# Side-chain replacements at the interface of an antibody Fv with the toxin CcdB

The target is the toxin CcdB from Sphingomonadales, a member of a protein family known from bacterial toxin–antitoxin systems. The site considered here combines largely hydrophobic strands with neighbouring loops and helical segments that carry acidic side chains.

Target sequence: MARFDYYAMPDGSGFWVDCQTELMEHYATRFVAPLVPSEDAPKPSATPLNPRFEIAGRDYELLTQFAGTIPVSELGRPVGTLESQRYAIINALDFLISGV

Starting Fv: VH: QVQLVQSGAEVKKPGASVKVSCKASGYSFTGYAMHWVRQAPGQGLEWMGEIFPAMGLTNYNEKFNTRVTMTRDTSTSTVYMELSSLRSEDTAVYYCVLLTQGEDGELKSYWGQGTTVTVSS VL: DIQLTQSPSFLSASVGDRVTITCSASTSISKLEWYQQKPGKAPKLLIYTVSNLQSGVPSRFSGSGSGTEFTLTISSLQPEDFATYYCHQHTFFGATFGQGTKLEIK

This is the structural model for those sequences.
């Protein structure tokens, strides 16, 4: 598992994006944020809080404000990675934690 | 094997509260949201809400938002649904429901046996 | 706040008939499930993600649709198919059932 890998939610409603630094990979939990189809996301979205990503031709929205922790044992195999988009994710987390 | 075992039938007076339990086994409890669905006699299925046990995050149907509370106990793999200020129209069978999607993409639903709650004046 | 509206609410049909039930969503949705419920029993999932049959469901059941309009079709009605049918959707934020369609023997 690596930072910015994403994992299918068990009920098929979206993905969990791993937002936790690899420096803390020995922890039993990962800090994750939900990534949902943009059509399912609350309106209005707030940038930079809720960045959008295209995965396999569909638009998804990161719900940074719903981030939390999940045991590593609950994450399956990663479906893919958003590592190339890390700046948008880090900015969203910074915005959530720091405000403006 | 996934099993969802609910607490027994309840009879309540209007204005009281009821707390229904759902003990889960056969899967990784904290990884899956647990849903609550009710069905009044002769009526359709009504989604009440869900809880994500790992985070304790809840989503409630707006109809019940002021009266429903969902909690979990991860040490016993049990979720709870509490409905307050009961009315006669809350008489129903209450189900806990688990949705899982496997690697093959197949969605499965698992339903508890149901808990009958009767609200009588 | 997604609403699902089924049509018809009641349907009377004979064994061997082709039956179609529709589900209309208040907004565009990407996934829809169909459940079958017999009296005194918990609902049984038939179809997931619009058109995929649950394991063990007979091939006479099929689902189709996209956007806001979805259908469940039973190609040749059997005696065990007389039940109430519900459409259902779920997202990260919750779930919704349609009002149900009661399928009765003519």
């Amino acid at each position: 598992m690596a930072r910015f890998d994403y994992y299918a939610m068990p009920d098929g409603s979206g993905f969990w994006v791993d937002c936790q630094t690899e420096l803390m990979e020995h922890y039993a939990t990962r800090f994750v944020a939900p990534l949902v189809p943009s059509e399912d996301a609350p309106k209005p979205s707030a940038t930079p809080l809720n960045p959008r990503f295209e995965i396999a031709g569909r638009d998804y929205e990161l719900l940074t404000q719903f981030a939390g922790t999940i045991p590593v044992s609950e994450l399956g195999r990663p479906v893919g990675t958003l590592e190339s988009q890390r700046y948008a994710i880090i900015n969203a987390l910074d915005f959530l934690i720091s405000g403006v | 094997q996934v099993q969802l075992v609910q607490s027994g039938a309840e009879v309540k007076k209007p204005g009281a509260s009821v707390k229904v339990s759902c003990k889960a086994s056969g899967y990784s409890f904290t990884g899956y949201a647990m849903h609550w669905v009710r069905q009044a006699p002769g009526q359709g299925l009504e989604w009440m809400g869900e809880i994500f046990p790992a985070m304790g995050l809840t989503n409630y149907n707006e109809k019940f938002n002021t009266r429903v509370t969902m909690t979990r106990d991860t040490s016993t793999s049990t979720v709870y649904m509490e409905l307050s200020s009961l009315r006669s129209e809350d008489t129903a069978v209450y189900y806990c429901v688990l949705l899982t999607q496997g690697e093959d993409g197949e969605l499965k639903s698992y339903w508890g046996q149901g808990t009958t709650v009767t609200v009588s004046s | 706040d997604i609403q699902l509206t089924q049509s018809p609410s009641f349907l009377s049909a004979s064994v061997g008939d082709r039956v179609t039930i529709t589900c209309s969503a208040s907004t565009s949705i990407s996934k829809l499930e169909w459940y079958q419920q017999k009296p005194g029993k918990a609902p049984k999932l038939l179809i997931y993600t619009v058109s995929n049959l649950q394991s063990g469901v007979p091939s006479r059941f099929s689902g189709s649709g996209s956007g806001t309009e979805f259908t469940l079709t039973i190609s040749s009605l059997q005696p065990e198919d007389f039940a109430t049918y519900y459409c259902h959707q779920h997202t990260f934020f919750g779930a919704t059932f349609g009002q149900g369609t009661k399928l009765e023997i003519k």

Residues are numbered sequentially along each chain, not by an antibody convention. Binder residues carry the prefix VH or VL, and all others belong to CcdB. All structures and binding outcomes here are computational predictions, not measurements. Each variant is made from, and compared with, the best design so far, called the baseline.

## 1. VH G31A

With VH G31A, in CDR-H1, the binder is predicted to hold the target less firmly. The backbone of VH Gly31 forms a hydrogen bond to Glu74, whereas the alanine variant cannot be placed reliably on CcdB. The loop may need a conformation that favours glycine, or may have no comfortable room for a side chain. Glycine is retained.

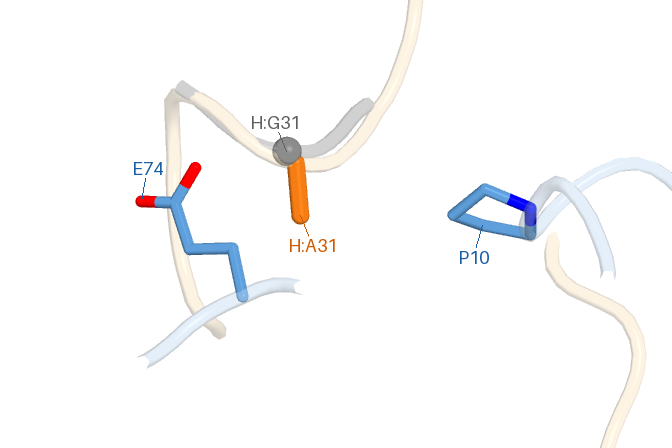
VH G31A is shown with Pro10 and Glu74, with the old side chain in gray, the new one in orange and target residues in blue. Each close-up shows one of several predicted models, with close polar atoms joined by dashes; the text follows the consensus of the predictions, so the two can differ.

## 2. VL T91D

Grafting VL T91D onto the baseline loosens its modelled grip on the target. VL Thr91, in CDR-L3, rests against Asp40, and with aspartate in its place no dependable binding geometry emerges. Repulsion between neighbouring carboxylates is a plausible cause, and the replacement is discarded.

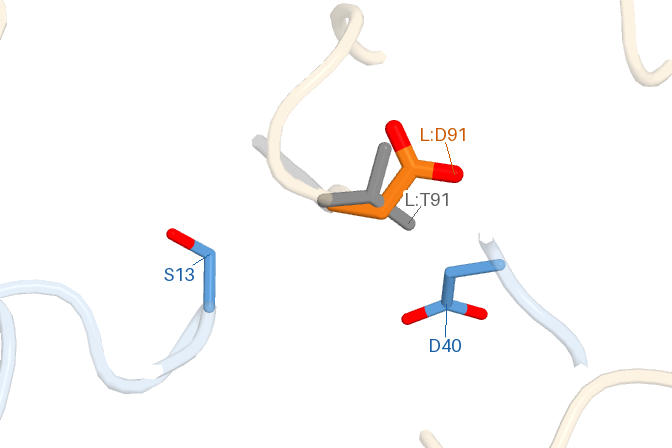
VL T91D is shown with Ser13 and Asp40 of CcdB.

## 3. VH A33F

Variant VH A33F, in CDR-H1, is predicted to be strongly affinity-enhancing. VH Ala33 has no persistent contact with the target, and even the phenylalanine only grazes Asp11. The clearer changes occur in CDR-H2, where VH Phe52 now lies against Trp16 and Ile70, and VH Glu50 no longer sits close to the similarly charged Asp11.

The new ring therefore seems to act indirectly, perhaps by settling the adjacent loop so that it covers hydrophobic surface and avoids a repulsion. The replacement enters the baseline.

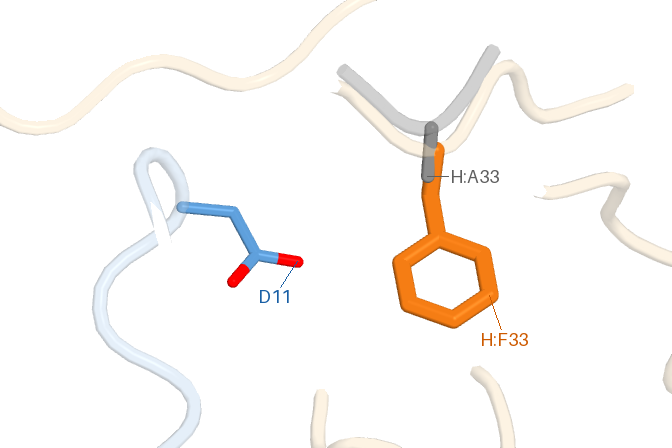
VH A33F is shown with Asp11 of CcdB.

## 4. VH Y32N

Tighter binding to the target is computed for VH Y32N. Tyrosine and asparagine at this CDR-H1 position both lean on Pro10, so the contacts do not explain the gain. A smaller side chain may simply be easier to accommodate beside the target loop. The baseline now carries VH Y32N together with VH A33F.

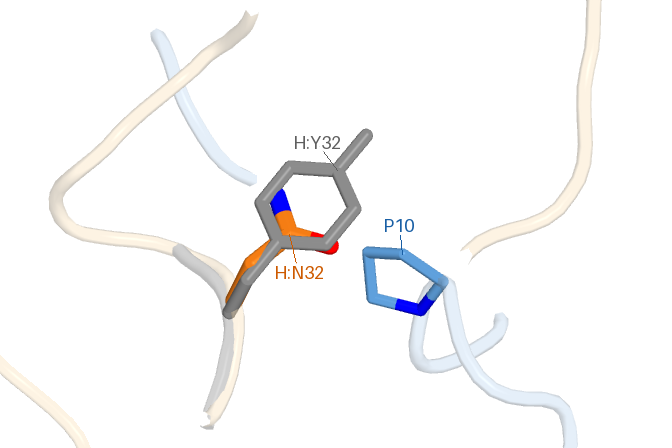
VH Y32N is shown with Pro10 of CcdB.

## 5. VL K31R

The binder with VL K31R is expected to roughly match the baseline. In CDR-L1, VL Lys31 donates a hydrogen bond to the backbone of Gly12, while arginine bonds to the backbone of Asp11 and lies against Gly12. Either long, cationic side chain appears able to find a carbonyl in this loop. Lysine is kept.

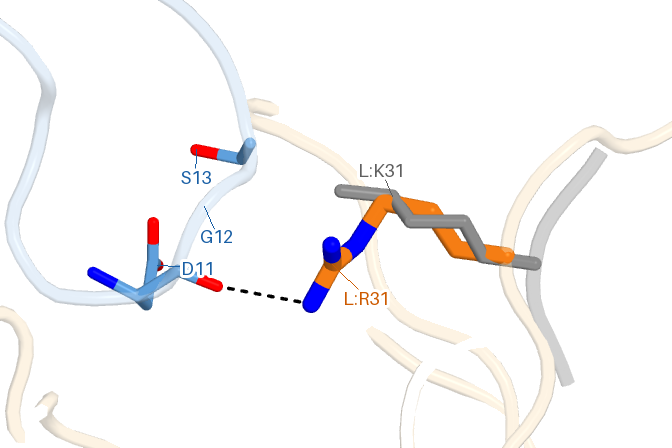
VL K31R is shown with Asp11, Gly12 and Ser13 of CcdB.

## 6. VL T91Y and VL F92M

With VL T91Y and VL F92M together in CDR-L3, the binder is predicted to hold the target far less firmly. In the baseline, VL Thr91 touches Asp40, and VL Phe92 occupies a hydrophobic patch formed by Met9, Trp16, Pro34, Val36, Leu63 and Phe66. The variant yields no trustworthy arrangement of the complex.

A flexible methionine may fill the patch less well than a flat ring, and tyrosine may crowd the region around Asp40, but the two effects cannot be separated. Neither replacement is kept.

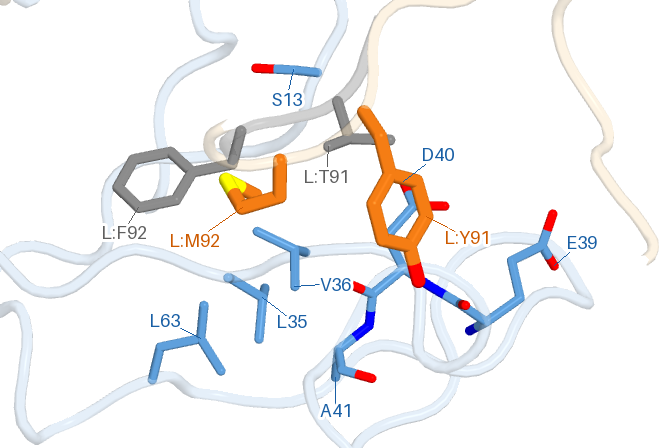
VL F92M and VL T91Y are laid onto the earlier design's pose, with Ser13, Leu35, Val36, Glu39, Asp40, Ala41 and Leu63 of CcdB.

## 7. VH F52W

Introducing VH F52W into CDR-H2 greatly loosens the baseline's predicted grip. Tryptophan meets Trp16 and Ile70 just as phenylalanine does, but the surrounding interface suffers. VH Met55 parts from Trp16, VH Leu57 parts from Phe66, and VH Thr30 loses a backbone hydrogen bond to Glu74. The larger indole probably keeps its own contacts by displacing its neighbours, and phenylalanine stays.

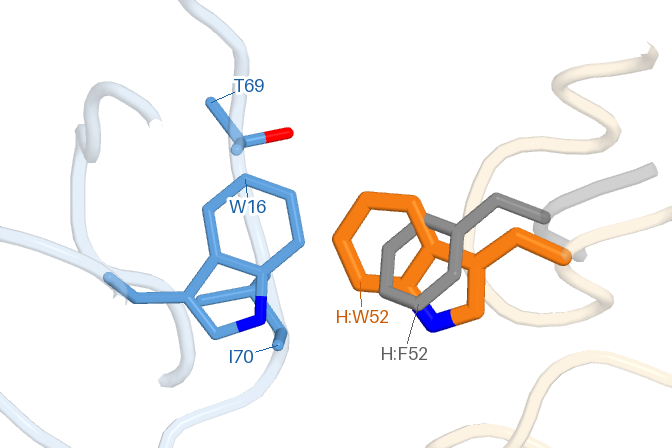
VH F52W is shown with Trp16, Thr69 and Ile70 of CcdB.

## 8. VH N32W and VL H90Q

The variant combining VH N32W and VL H90Q is modelled as strongly affinity-lowering. Whereas VH Asn32 rests only on Pro10, tryptophan also reaches Met9, Asp11 and Trp16 and forms a hydrogen bond to Asp11. In CDR-L3, VL His90 lies against Asp11 and bonds to its backbone, and glutamine still touches and bonds to that residue.

Elsewhere, the backbone bond from VH Thr30 to Glu74 disappears, as does the contact between VL Phe92 and Leu63. The bulky tryptophan may shift the Fv, although the glutamine could also be responsible. A richer set of local contacts evidently does not ensure a better design, and both replacements are dropped.

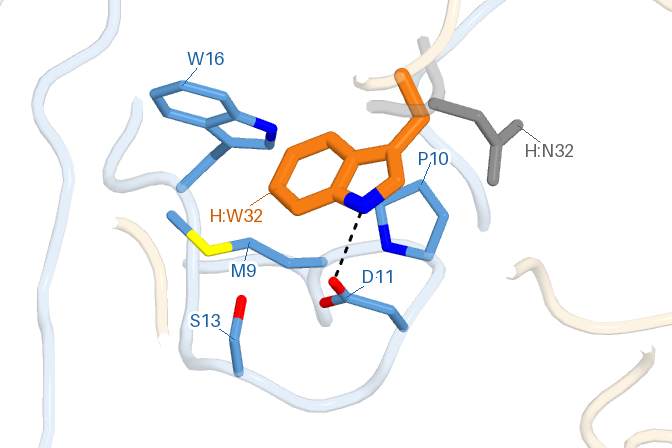
VH N32W is shown with Met9, Pro10, Asp11, Ser13 and Trp16 of CcdB.

## 9. VH T30H

Essentially unaltered binding is computed for VH T30H, in CDR-H1. VH Thr30 hydrogen-bonds to Glu74 through its side chain and backbone, whereas histidine merely lies against the glutamate. These bonds may contribute little, as is common where water competes for polar groups, or the new packing may compensate for them. The baseline keeps threonine.

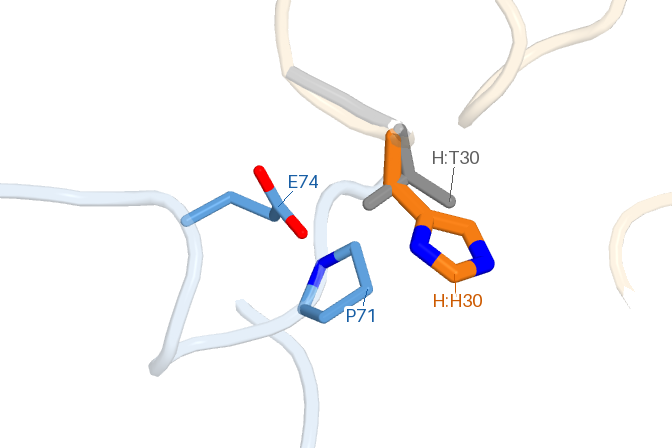
VH T30H is shown with Pro71 and Glu74 of CcdB.

## 10. VH F33L

The binder with VH F33L is predicted to underperform the baseline by a wide margin. Leucine, like phenylalanine, only brushes Asp11, so direct contacts do not account for the difference. Since alanine and leucine both fare much worse than phenylalanine, hydrophobicity alone seems insufficient, and the size or flatness of the ring may support the neighbouring loops. VH Phe33 is retained.

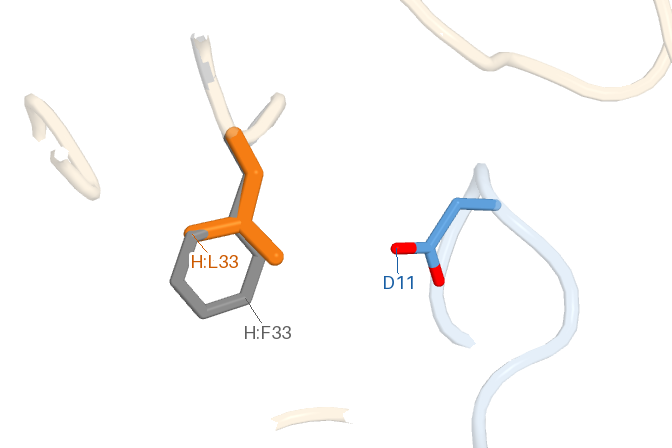
VH F33L is shown with Asp11 of CcdB.

## 11. VH Q101V and VL F92H

With VH Q101V and VL F92H, the binder is expected to hold the target much less firmly. In the baseline, VH Gln101 of CDR-H3 shares a main-chain hydrogen bond with Pro10, and VL Phe92 sits in the hydrophobic patch. The placement of the variant is too uncertain for contacts to be assigned.

Histidine is smaller and more polar than phenylalanine and probably suits the patch poorly, while a β-branched valine could disturb the CDR-H3 backbone. Either or both may cause the loss, and neither is carried forward.

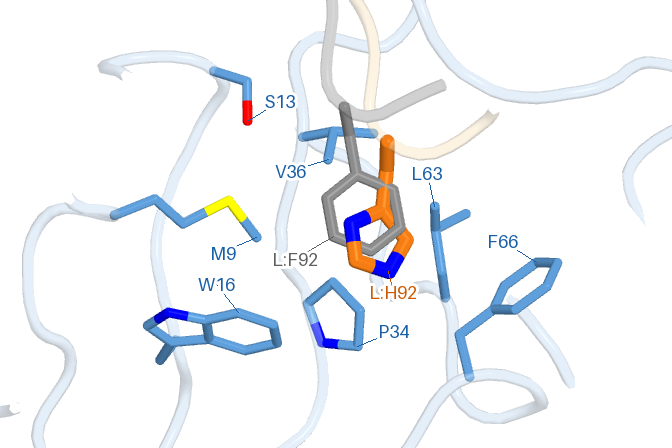
VL F92H is shown with Met9, Ser13, Trp16, Pro34, Val36, Leu63 and Phe66 of CcdB.

## 12. VH G31D

Grafting VH G31D onto the baseline sharply weakens its computed grip. The glycine's backbone hydrogen bond to Glu74 gives way to an aspartate pressed against that same acidic residue, and VH Thr30 loses its backbone bond there as well. Charge repulsion probably contributes, but the earlier setback with neutral alanine suggests that even a small side chain is unwelcome. Glycine again stays.

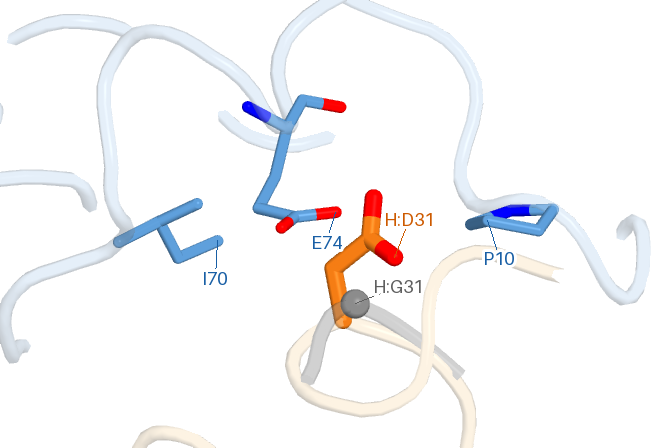
VH G31D is shown with Pro10, Ile70 and Glu74 of CcdB.

## 13. VL F92A

Variant VL F92A is predicted to be strongly affinity-lowering. It removes the ring that spans the hydrophobic patch around Trp16 and Phe66, and the Fv no longer adopts a well-defined position on CcdB. Because this replacement is made alone, it isolates the importance of VL Phe92, which probably serves as an anchor. Loss of that ring could also explain variants 6 and 11, without clearing their other replacements. The baseline is unchanged.

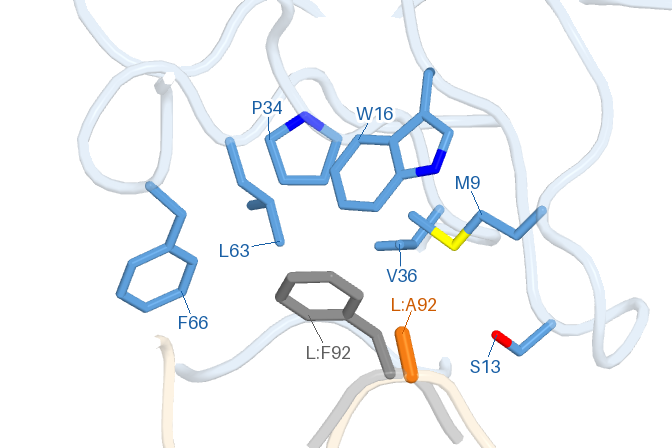
VL F92A is shown with Met9, Ser13, Trp16, Pro34, Val36, Leu63 and Phe66 of CcdB.

## 14. VH L99I

For VH L99I, in CDR-H3, computed binding is about the same as before. Both isomers make only glancing contact with Asp11, so moving the branch point of the side chain appears to matter little to the interface. Leucine is kept.

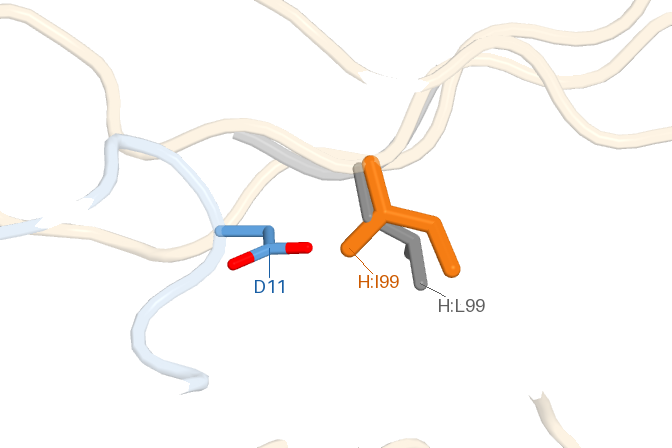
VH L99I is shown with Asp11 of CcdB.

## 15. VL I29R and VL F93L

The binder with VL I29R and VL F93L is predicted to outbind the baseline. VL Ile29, in CDR-L1, has no lasting contact with CcdB, whereas arginine forms a salt bridge with Asp40. In CDR-L3, leucine preserves the contacts of VL Phe93 with Pro42 and Phe66 but not with Leu63. VL Phe92 also loses Leu63, and VH Thr30 loses its backbone bond to Glu74.

The new charge pair plausibly outweighs these losses, although neither replacement is tested alone and the gain belongs to them jointly. Both are carried forward.

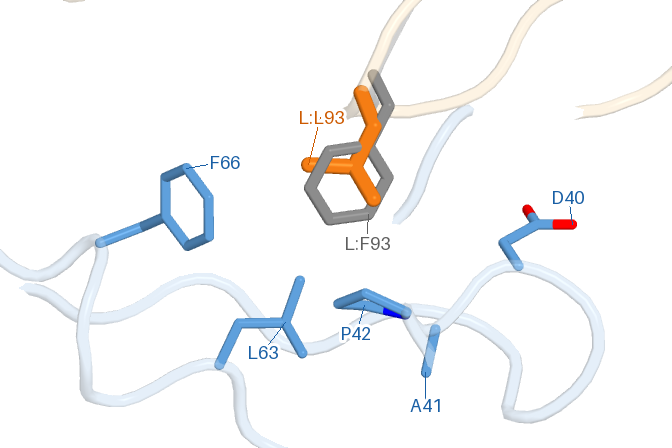
VL F93L is shown with Asp40, Ala41, Pro42, Leu63 and Phe66 of CcdB.

## The resulting design and the preferences of the site

The best design overall carries VH Y32N, VH A33F, VL I29R and VL F93L. Its interface is modelled with confidence, and its predicted binding is far better than that of the starting Fv.

Final Fv: VH: QVQLVQSGAEVKKPGASVKVSCKASGYSFTGNFMHWVRQAPGQGLEWMGEIFPAMGLTNYNEKFNTRVTMTRDTSTSTVYMELSSLRSEDTAVYYCVLLTQGEDGELKSYWGQGTTVTVSS VL: DIQLTQSPSFLSASVGDRVTITCSASTSRSKLEWYQQKPGKAPKLLIYTVSNLQSGVPSRFSGSGSGTEFTLTISSLQPEDFATYYCHQHTFLGATFGQGTKLEIK

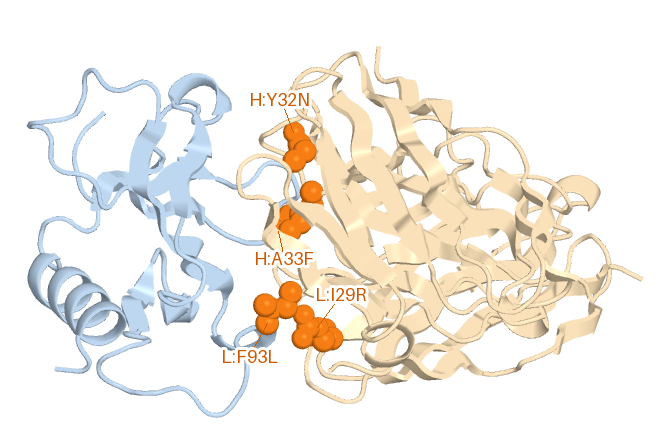
The whole final complex is shown with CcdB in pale blue, the Fv in pale orange and the side chains that differ from the start as orange spheres.

The predictions favour a hydrophobic centre built from closely fitted rings. VL Phe92 covers the patch formed by Met9, Trp16, Pro34, Val36 and Phe66, while VH Phe52 meets Trp16 and Ile70, accompanied by VH Met55 and VH Leu57. Phenylalanine is also preferred at VH position 33, despite its slight contact with the target.

Around this centre, the favoured residues are glycine at VH position 31, beside Glu74, and the compact asparagine at VH position 32, against Pro10. VH Gln101, VL His90 and a basic residue at VL position 31 form hydrogen bonds to the target backbone from Pro10 to Gly12. Arginine at VL position 29, facing Asp40, is favoured in combination with leucine at VL position 93. VH positions 30 and 99 tolerate the alternatives tried.

The predictions argue against placing acidic side chains beside Asp40 or Glu74, enlarging VH Phe52 to tryptophan, adding a side chain at VH Gly31, and giving up the ring of either VH Phe33 or VL Phe92.